Substitutions in a nanobody designed against HPr

The starting design is a 120-residue nanobody (VHH) that sits against a helix and a neighboring strand of its target, the phosphocarrier protein HPr from Bacillales. Nothing here is measured: all structures and outcomes are computed predictions.

Target sequence: MVEKIYTITSGSGLHTRPSTLLVNTITSFTSEVFIEYKNKQINLKSIIGVMSLGIPEGAKVKVTAEGYDSVQVIESIDMVMQQEGLGVW

Starting nanobody: QVQLQESGGGLVQAGGSLRLSCAASGSTDSITRNGWYRQAPGKEREFVAGILSNGLTFYADSVKGRFTISRDNDTVYLQMNSLKPEDTAVYYCAAFVYDYESPSKFSDYWGQGTQVTVSS

A model of the two together, with the target as the first chain:
Amino acid sequence: MVEKIYTITSGSGLHTRPSTLLVNTITSFTSEVFIEYKNKQINLKSIIGVMSLGIPEGAKVKVTAEGYDSVQVIESIDMVMQQEGLGVW
Amino acid sequence: QVQLQESGGGLVQAGGSLRLSCAASGSTDSITRNGWYRQAPGKEREFVAGILSNGLTFYADSVKGRFTISRDNDTVYLQMNSLKPEDTAVYYCAAFVYDYESPSKFSDYWGQGTQVTVSS
């Protein structure tokens, strides 16, 4: 199990486009992947689920990956966060 | 545990090309991701390009289509084409390591940087 906390820097938070980018990056990995905001945890492979959290700019979120490819999941998220300007850590 | 050495920087005319190299030594088998970052005077360091251990590559919008990151064994390259004056910066290579013994489970290592200057 690998986990990491990000601070969201995208001006719209994790709304439609940022959520789609994040989900698309990790959906093909075999690990179970979750995002937690304000004690609510959602499957990060669900675009609708992620959008339902209403994650705003400045929010701290915890991503958890569990499975064989969990390290690669977190590394891919780091890269999308940097490439798309979605978050820092 | 990991040491990084950049090379290939220099002065080049706008529209020109440079190829940066980053040689890694030490515990290089633990590297999960490599990257290039740059810092211009008076600005924050910014992401340029990244490559994962599985070969996936990522680029900042400002360099897409002009820069290519690649890796051959323990050496990471940044091919920079169609250079612009705004590409002028100190370029740093980075290596990221997953460590079972680390509280964060990830560590980062950085080179000392190589200057790239693009004249108009």

Residues are numbered sequentially along each chain, without an antibody numbering scheme. The binder's CDR1 faces the acidic E75 and D78 of the target helix, while CDR2 and several framework residues cover the stretch through M79, Q82 and Q83. CDR3 lies against target V71, I74 and E75 in the helix and V2 in the strand. Each variant is made from the running best, initially this design, and compared with it.

1. What does R33N/F106L do, given that binder R33 in CDR1 forms salt bridges with target E75 and D78, and F106 in CDR3 rests against target V2, I74 and E75? The calculation strongly disfavors it. No reliable pose emerges, so new contacts cannot be read. Lost charge pairing and a smaller hydrophobic side chain are both plausible causes.

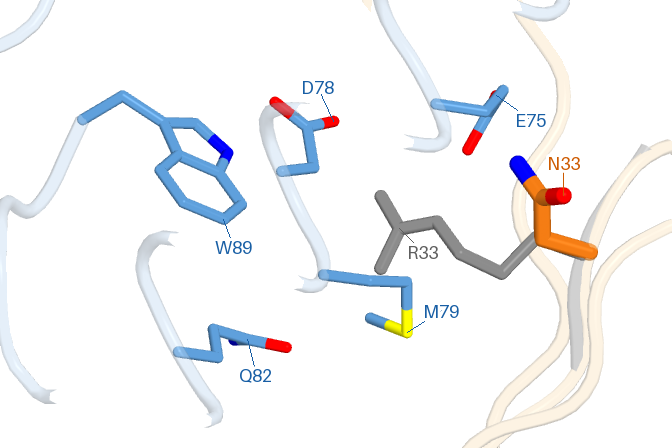
R33N near target E75, D78 and M79, with the old side chain gray, the new one orange and target residues blue. Each close-up shows one of several predicted models, with close polar atoms joined by dashes; the discussion ignores those that don't recur across predictions.

2. Binder R33 also lies against target M79, which G50 in CDR2 only grazes. How does R33W/G50L fare? By the model, it is far less likely to bind, and its placement is uncertain. The salt bridges are no longer possible, and two bulky side chains may crowd the space around M79.

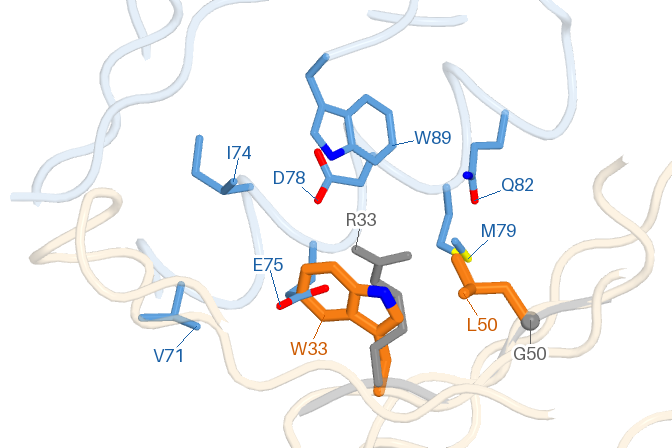
R33W/G50L beside target E75, D78, M79 and Q82.

3. Neither S53 in the binder's CDR2 nor S104 in CDR3 touches the target consistently. What follows from S53T/S104N? The calculation has no real preference, and the running best stays. N104 meets target E3 and hydrogen bonds to its backbone, and T53 brushes target Q72. Binder R33 loses its packing against target D78, which may offset these gains.

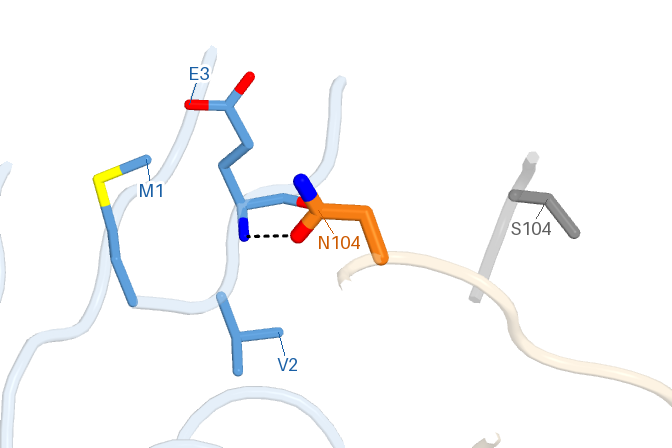
S104N beside target M1, V2 and E3.

4. Binder T32 in CDR1 touches and hydrogen bonds to target E75, while K105 in CDR3 has no regular partner. What is the effect of T32I/K105A? It is heavily disfavored by the calculation, with no dependable pose. Isoleucine cannot make the hydrogen bond and puts a hydrocarbon beside a carboxylate, though losing the lysine could also matter.

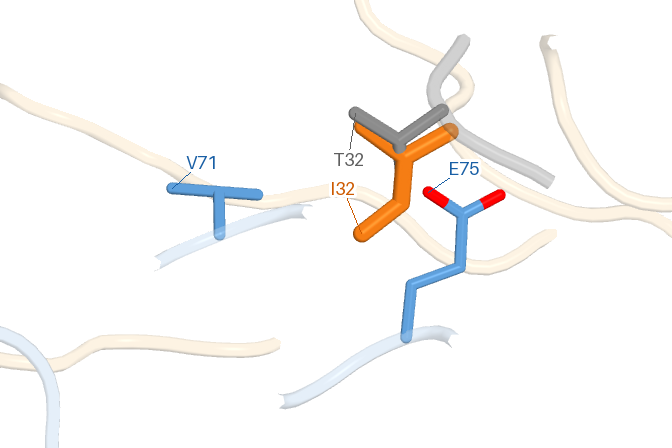
T32I with target V71 and E75.

5. R33I/F58Y replaces the arginine paired with target E75 and D78, and a CDR2 phenylalanine lying on target M79 and Q83. How does it compare? Binding becomes much less likely, by the model, which cannot place the nanobody with confidence. Isoleucine offers the two acids neither charge nor a hydrogen bond, a possible cause.

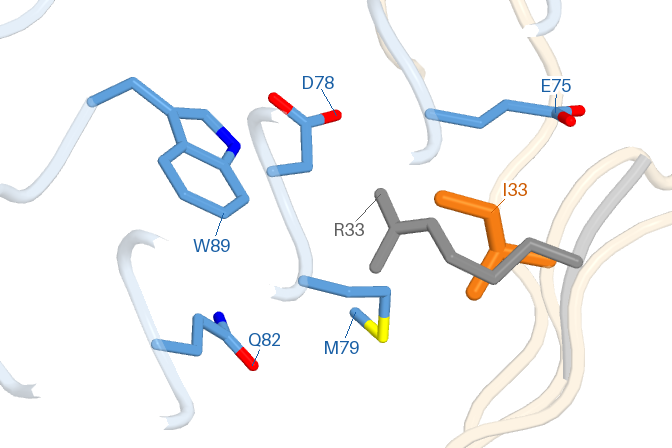
R33I facing target E75, D78 and M79.

6. What if the same two binder residues, facing the target's acids and its M79 and Q83, are changed by R33K/F58Y? The variant is about level with the running best and is not kept. K33 retains both salt bridges, and Y58 still covers target M79 and Q83. Only position 33 differs from variant 5, so that loss traces to isoleucine in place of lysine, probably because the acids need a polar partner.

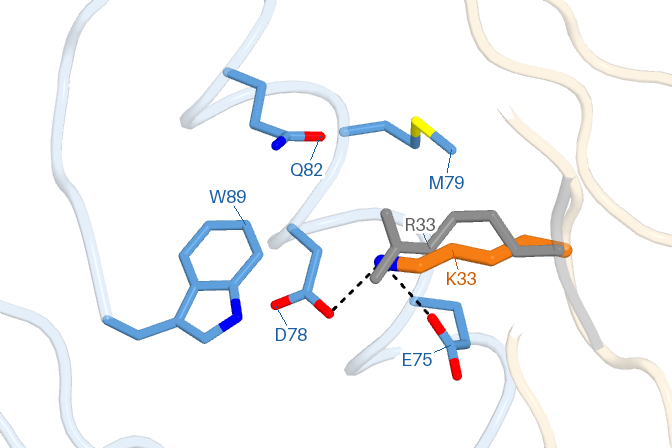
R33K facing target E75, D78 and M79.

7. How does the model treat R33F/K105P, which changes the binder's partner for target E75 and D78 along with a lysine that has no stable contact? It rates binding as far less likely and settles on no clear pose. Phenylalanine cannot pair with the acids, and proline may distort CDR3.

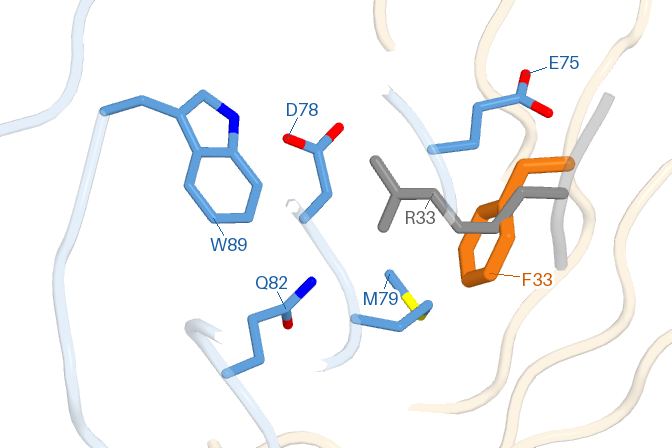
R33F among target E75, D78, M79 and Q82.

8. Binder Y59 in CDR2 makes a backbone hydrogen bond to target Q83, and F106 touches target V2, I74 and E75. What comes of Y59R/F106R? The calculation disfavors the pair by a wide margin, leaving the pose unresolved. A backbone bond need not depend on the side chain, so a charge among the nonpolar neighbors of position 106 is the readier explanation, though it is not tested alone.

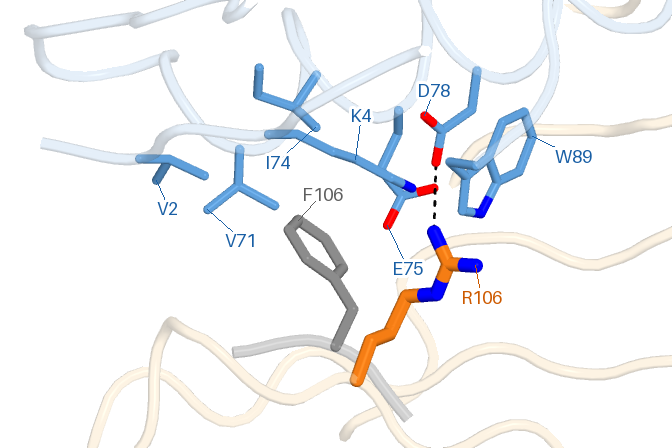
F106R near target V2, K4, I74 and E75.

9. Binder L52 in CDR2 lies across target E75, S76 and M79, and Y98 in CDR3 meets target V2 and V71. Where does L52G/Y98R leave the design? It is much less likely to bind, by the model, and has no trustworthy pose. Glycine presumably leaves a gap against the helix, while arginine is a poor match for two valines.

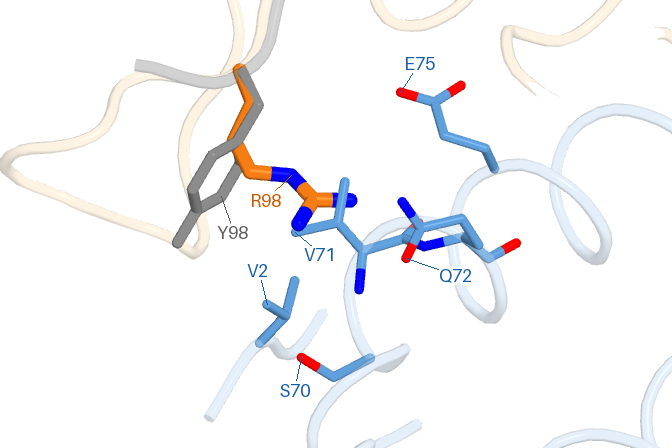
Y98R near target V2, V71 and Q72.

10. What happens with R33I/Y98K, which alters the binder's contacts with both the target's acidic pair and its V2 and V71? The calculation comes out strongly against it and yields no reliable complex. A nonpolar group facing acids and a charged one facing valines could each be responsible.

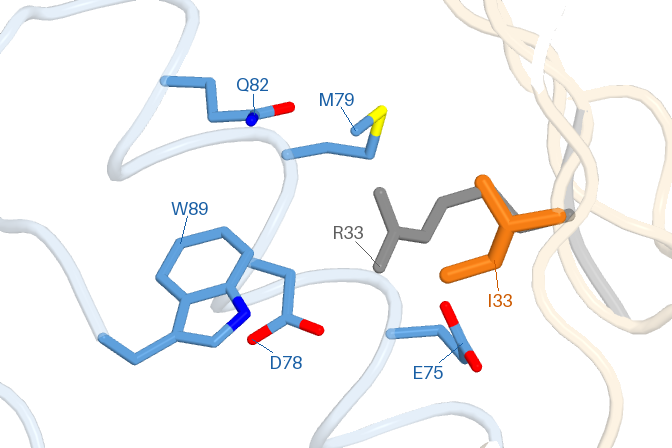
R33I with target E75, D78, M79 and W89.

11. R33V/Y98L puts aliphatic side chains where the binder's arginine meets the target acids and its tyrosine meets the target valines. What is the result? This variant is sharply disfavored by the calculation, and its contacts cannot be assigned. Leucine is chemically reasonable beside valines, so suspicion falls on position 33, although losing the ring at 98 may contribute.

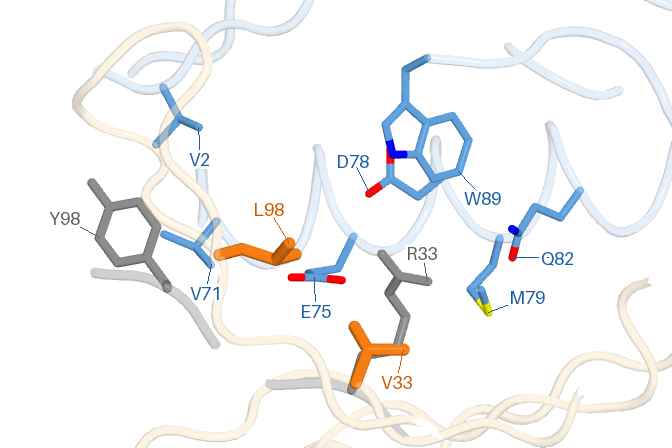
R33V/Y98L with target V2, V71, E75 and D78.

12. Binder F58 covers target M79 and Q83, and Y59 bonds to Q83 through the backbone. How does F58G/Y59Q turn out? By the model, binding is about as likely as before, so the running best stands. Q59 keeps the backbone bond, while G58 only skims M79 and Q83. Binder R33 and F47 lose their packing against M79, but R33 gains a hydrogen bond to target Q82, which may compensate.

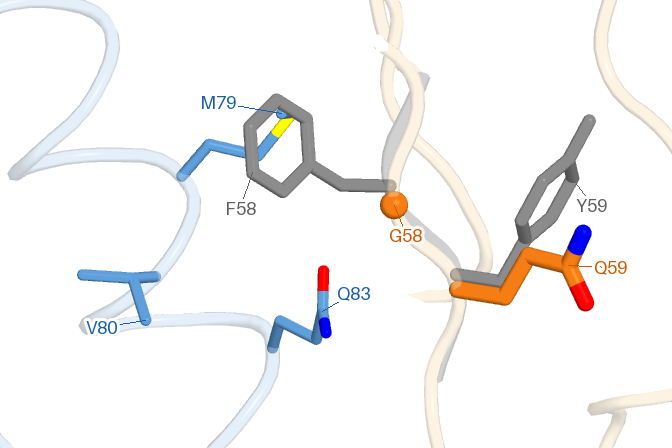
F58G/Y59Q beside target M79, V80 and Q83.

13. What does L52F/K105P do, replacing the binder leucine on target E75, S76 and M79 and the lysine with no lasting contact? It makes binding far less likely, by the model, and no convincing pose is found. A rigid ring may fit poorly against the helix, but K105P also appears in variant 7 and could be harmful itself.

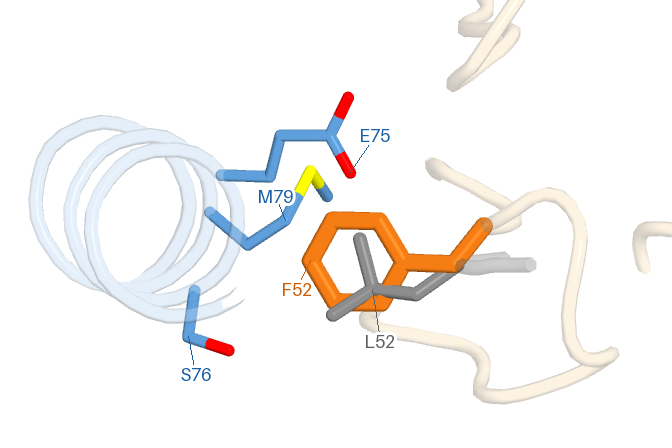
L52F against target E75, S76 and M79.

14. Y59K/F106L changes the binder tyrosine whose backbone bonds to target Q83 and the phenylalanine on target V2, I74 and E75. How is it rated? The calculation strongly disfavors it, and the pose is uncertain. Position 59 accepts glutamine in variant 12, whereas F106L is shared with variant 1. This suggests that the ring at 106 matters, without clearing the new lysine.

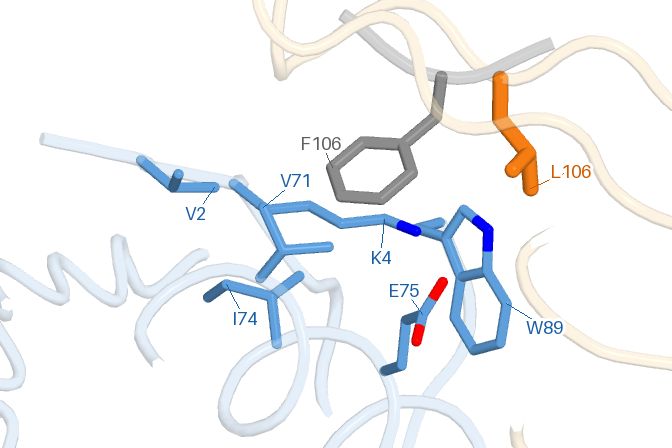
F106L near target V2, K4, I74 and E75.

15. Binder R33 bridges to target E75 and D78 while lying near the like charge of target K4, and S53 has no consistent contact. What is the outcome of R33H/S53T? The calculation strongly favors it, and it becomes the running best. H33 lies against E75, D78 and M79 and hydrogen bonds to D78, while T53 bonds to E75 through both backbone and side chain. Target W89 gains packing from binder F96 and a hydrogen bond from binder D108, though E75 loses its bond to binder T32 and its contact with F106. Histidine may satisfy D78 with less repulsion from K4 while threonine takes over E75. Neither earns sole credit, since R33H is never tried alone and S53T brings no gain alongside S104N.

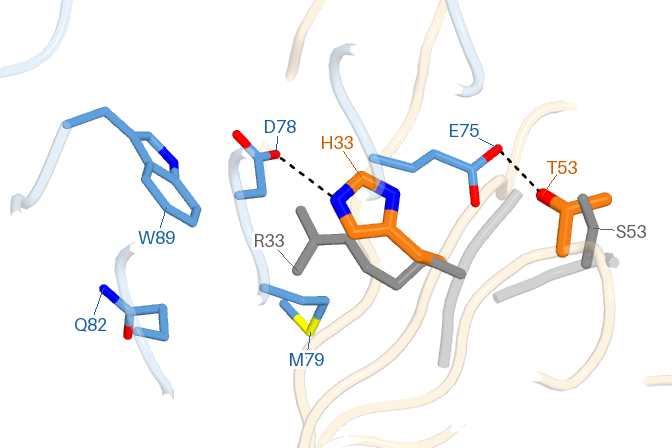
R33H/S53T with target E75, D78, M79 and W89.

16. In the new running best, binder F58 still touches target M79 and Q83, and Y98 touches target V2 and V71. What does F58Q/Y98L bring? The model finds it much less likely to bind and gives no secure pose. Since position 58 loses its ring without net cost in variant 12, the ring at 98 seems the likelier loss, although the background differs.

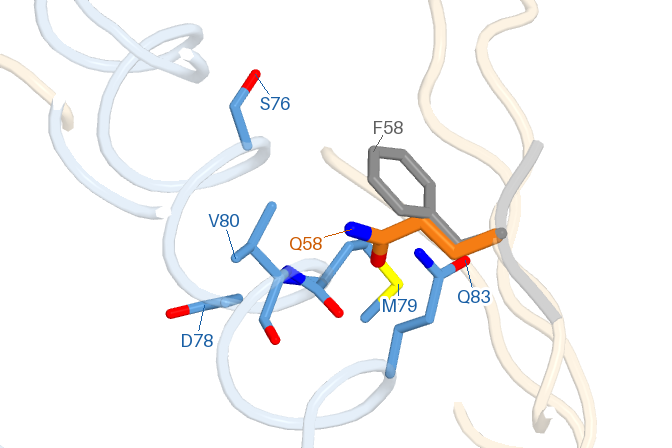
F58Q beside target M79, V80 and Q83.

17. Binder H33 hydrogen bonds to target D78 and touches E75 and M79, while Y59 holds its backbone bond to target Q83. How does H33N/Y59L compare? It is greatly disfavored by the calculation, with no well-defined complex. As in variant 1, asparagine may be too short to serve the acids despite being polar, though a cost from Y59L cannot be excluded.

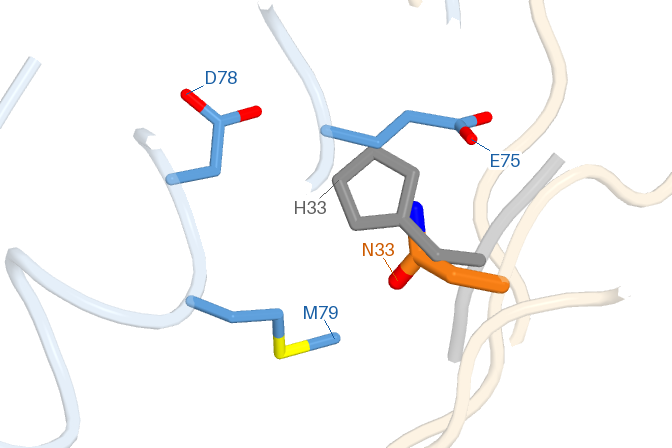
H33N facing target E75, D78 and M79.

18. What happens under T53I/F96P, given that binder T53 hydrogen bonds to target E75 and F96 in CDR3 leans on target W89? By the model, binding is far less likely, and the nanobody cannot be placed reliably. Isoleucine lacks the hydroxyl, and proline removes an aromatic surface and may bend CDR3, so either could explain the drop.

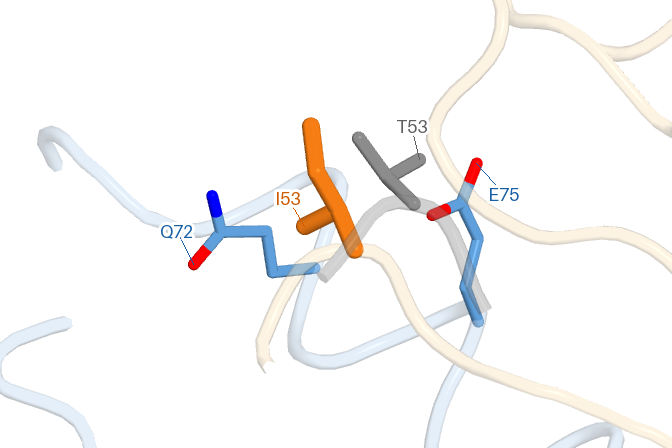
T53I beside target Q72 and E75.

19. Binder L52 spans target E75, S76 and M79, and Y98 rests on target V2 and V71. What does L52M/Y98F do? It is favored by the calculation and becomes the running best. Both new residues keep the same partners, and binder F47 loses contact with target M79, so the contacts do not explain the gain. Flexible methionine may fit the helix better, or phenylalanine may better suit the valines.

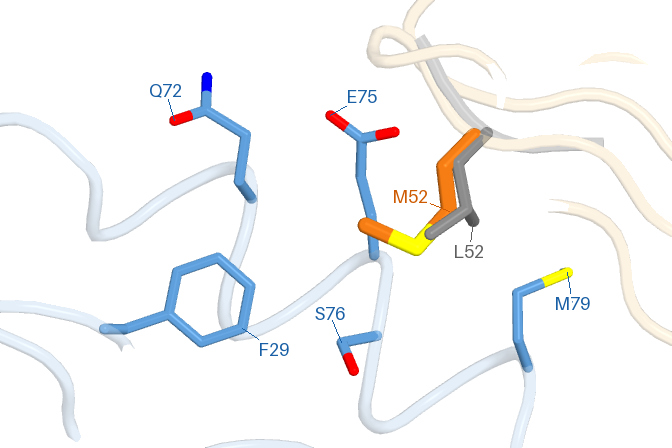
L52M with target E75, S76 and M79.

The best design overall is variant 19, which carries R33H/L52M/S53T/Y98F and is, by the model, far more likely to bind than the start.

Final nanobody: QVQLQESGGGLVQAGGSLRLSCAASGSTDSITHNGWYRQAPGKEREFVAGIMTNGLTFYADSVKGRFTISRDNDTVYLQMNSLKPEDTAVYYCAAFVFDYESPSKFSDYWGQGTQVTVSS

Its interface is predicted with confidence. In it, the binder's CDR3 also lines the target's first strand, with P103 on V2, S104 on E3, and F106 on K4 as well as the helix residue I74.

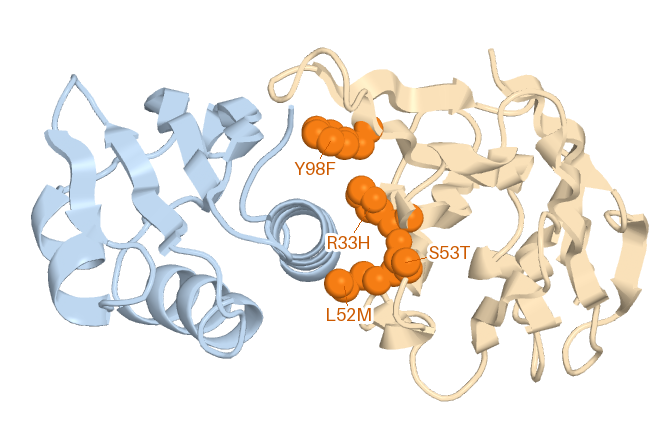
The final complex, with the target pale blue, the binder pale orange and side chains that differ from the start as orange spheres.

Against this target, the predictions favor polar partners for the acids E75 and D78, surrounded by hydrophobic packing. The best arrangement found pairs binder H33, bonded to D78, with T53, bonded to E75, and keeps T32 alongside. Arginine or lysine at 33 also supports a modelled complex. Around this center, the favored design has a flexible nonpolar side chain at 52 against target M79, and aromatic rings at 98 for target V2 and V71, at 106 for target K4 and I74, and at 96 for target W89, which binder D108 also hydrogen bonds.

Toward target Q82 and Q83, binder Y37, F47, F58 and the backbone of Y59 complete the interface, and the side chains at 58 and 59 appear more forgiving. The predictions argue against nonpolar residues or asparagine at binder position 33, isoleucine at 32 or 53, glycine or phenylalanine at 52, leucine or a positive charge at 98 or 106, and proline at 96 or 105. Because every variant carries two substitutions, most of these cautions are inferences from pairs, with the firmest evidence at position 33.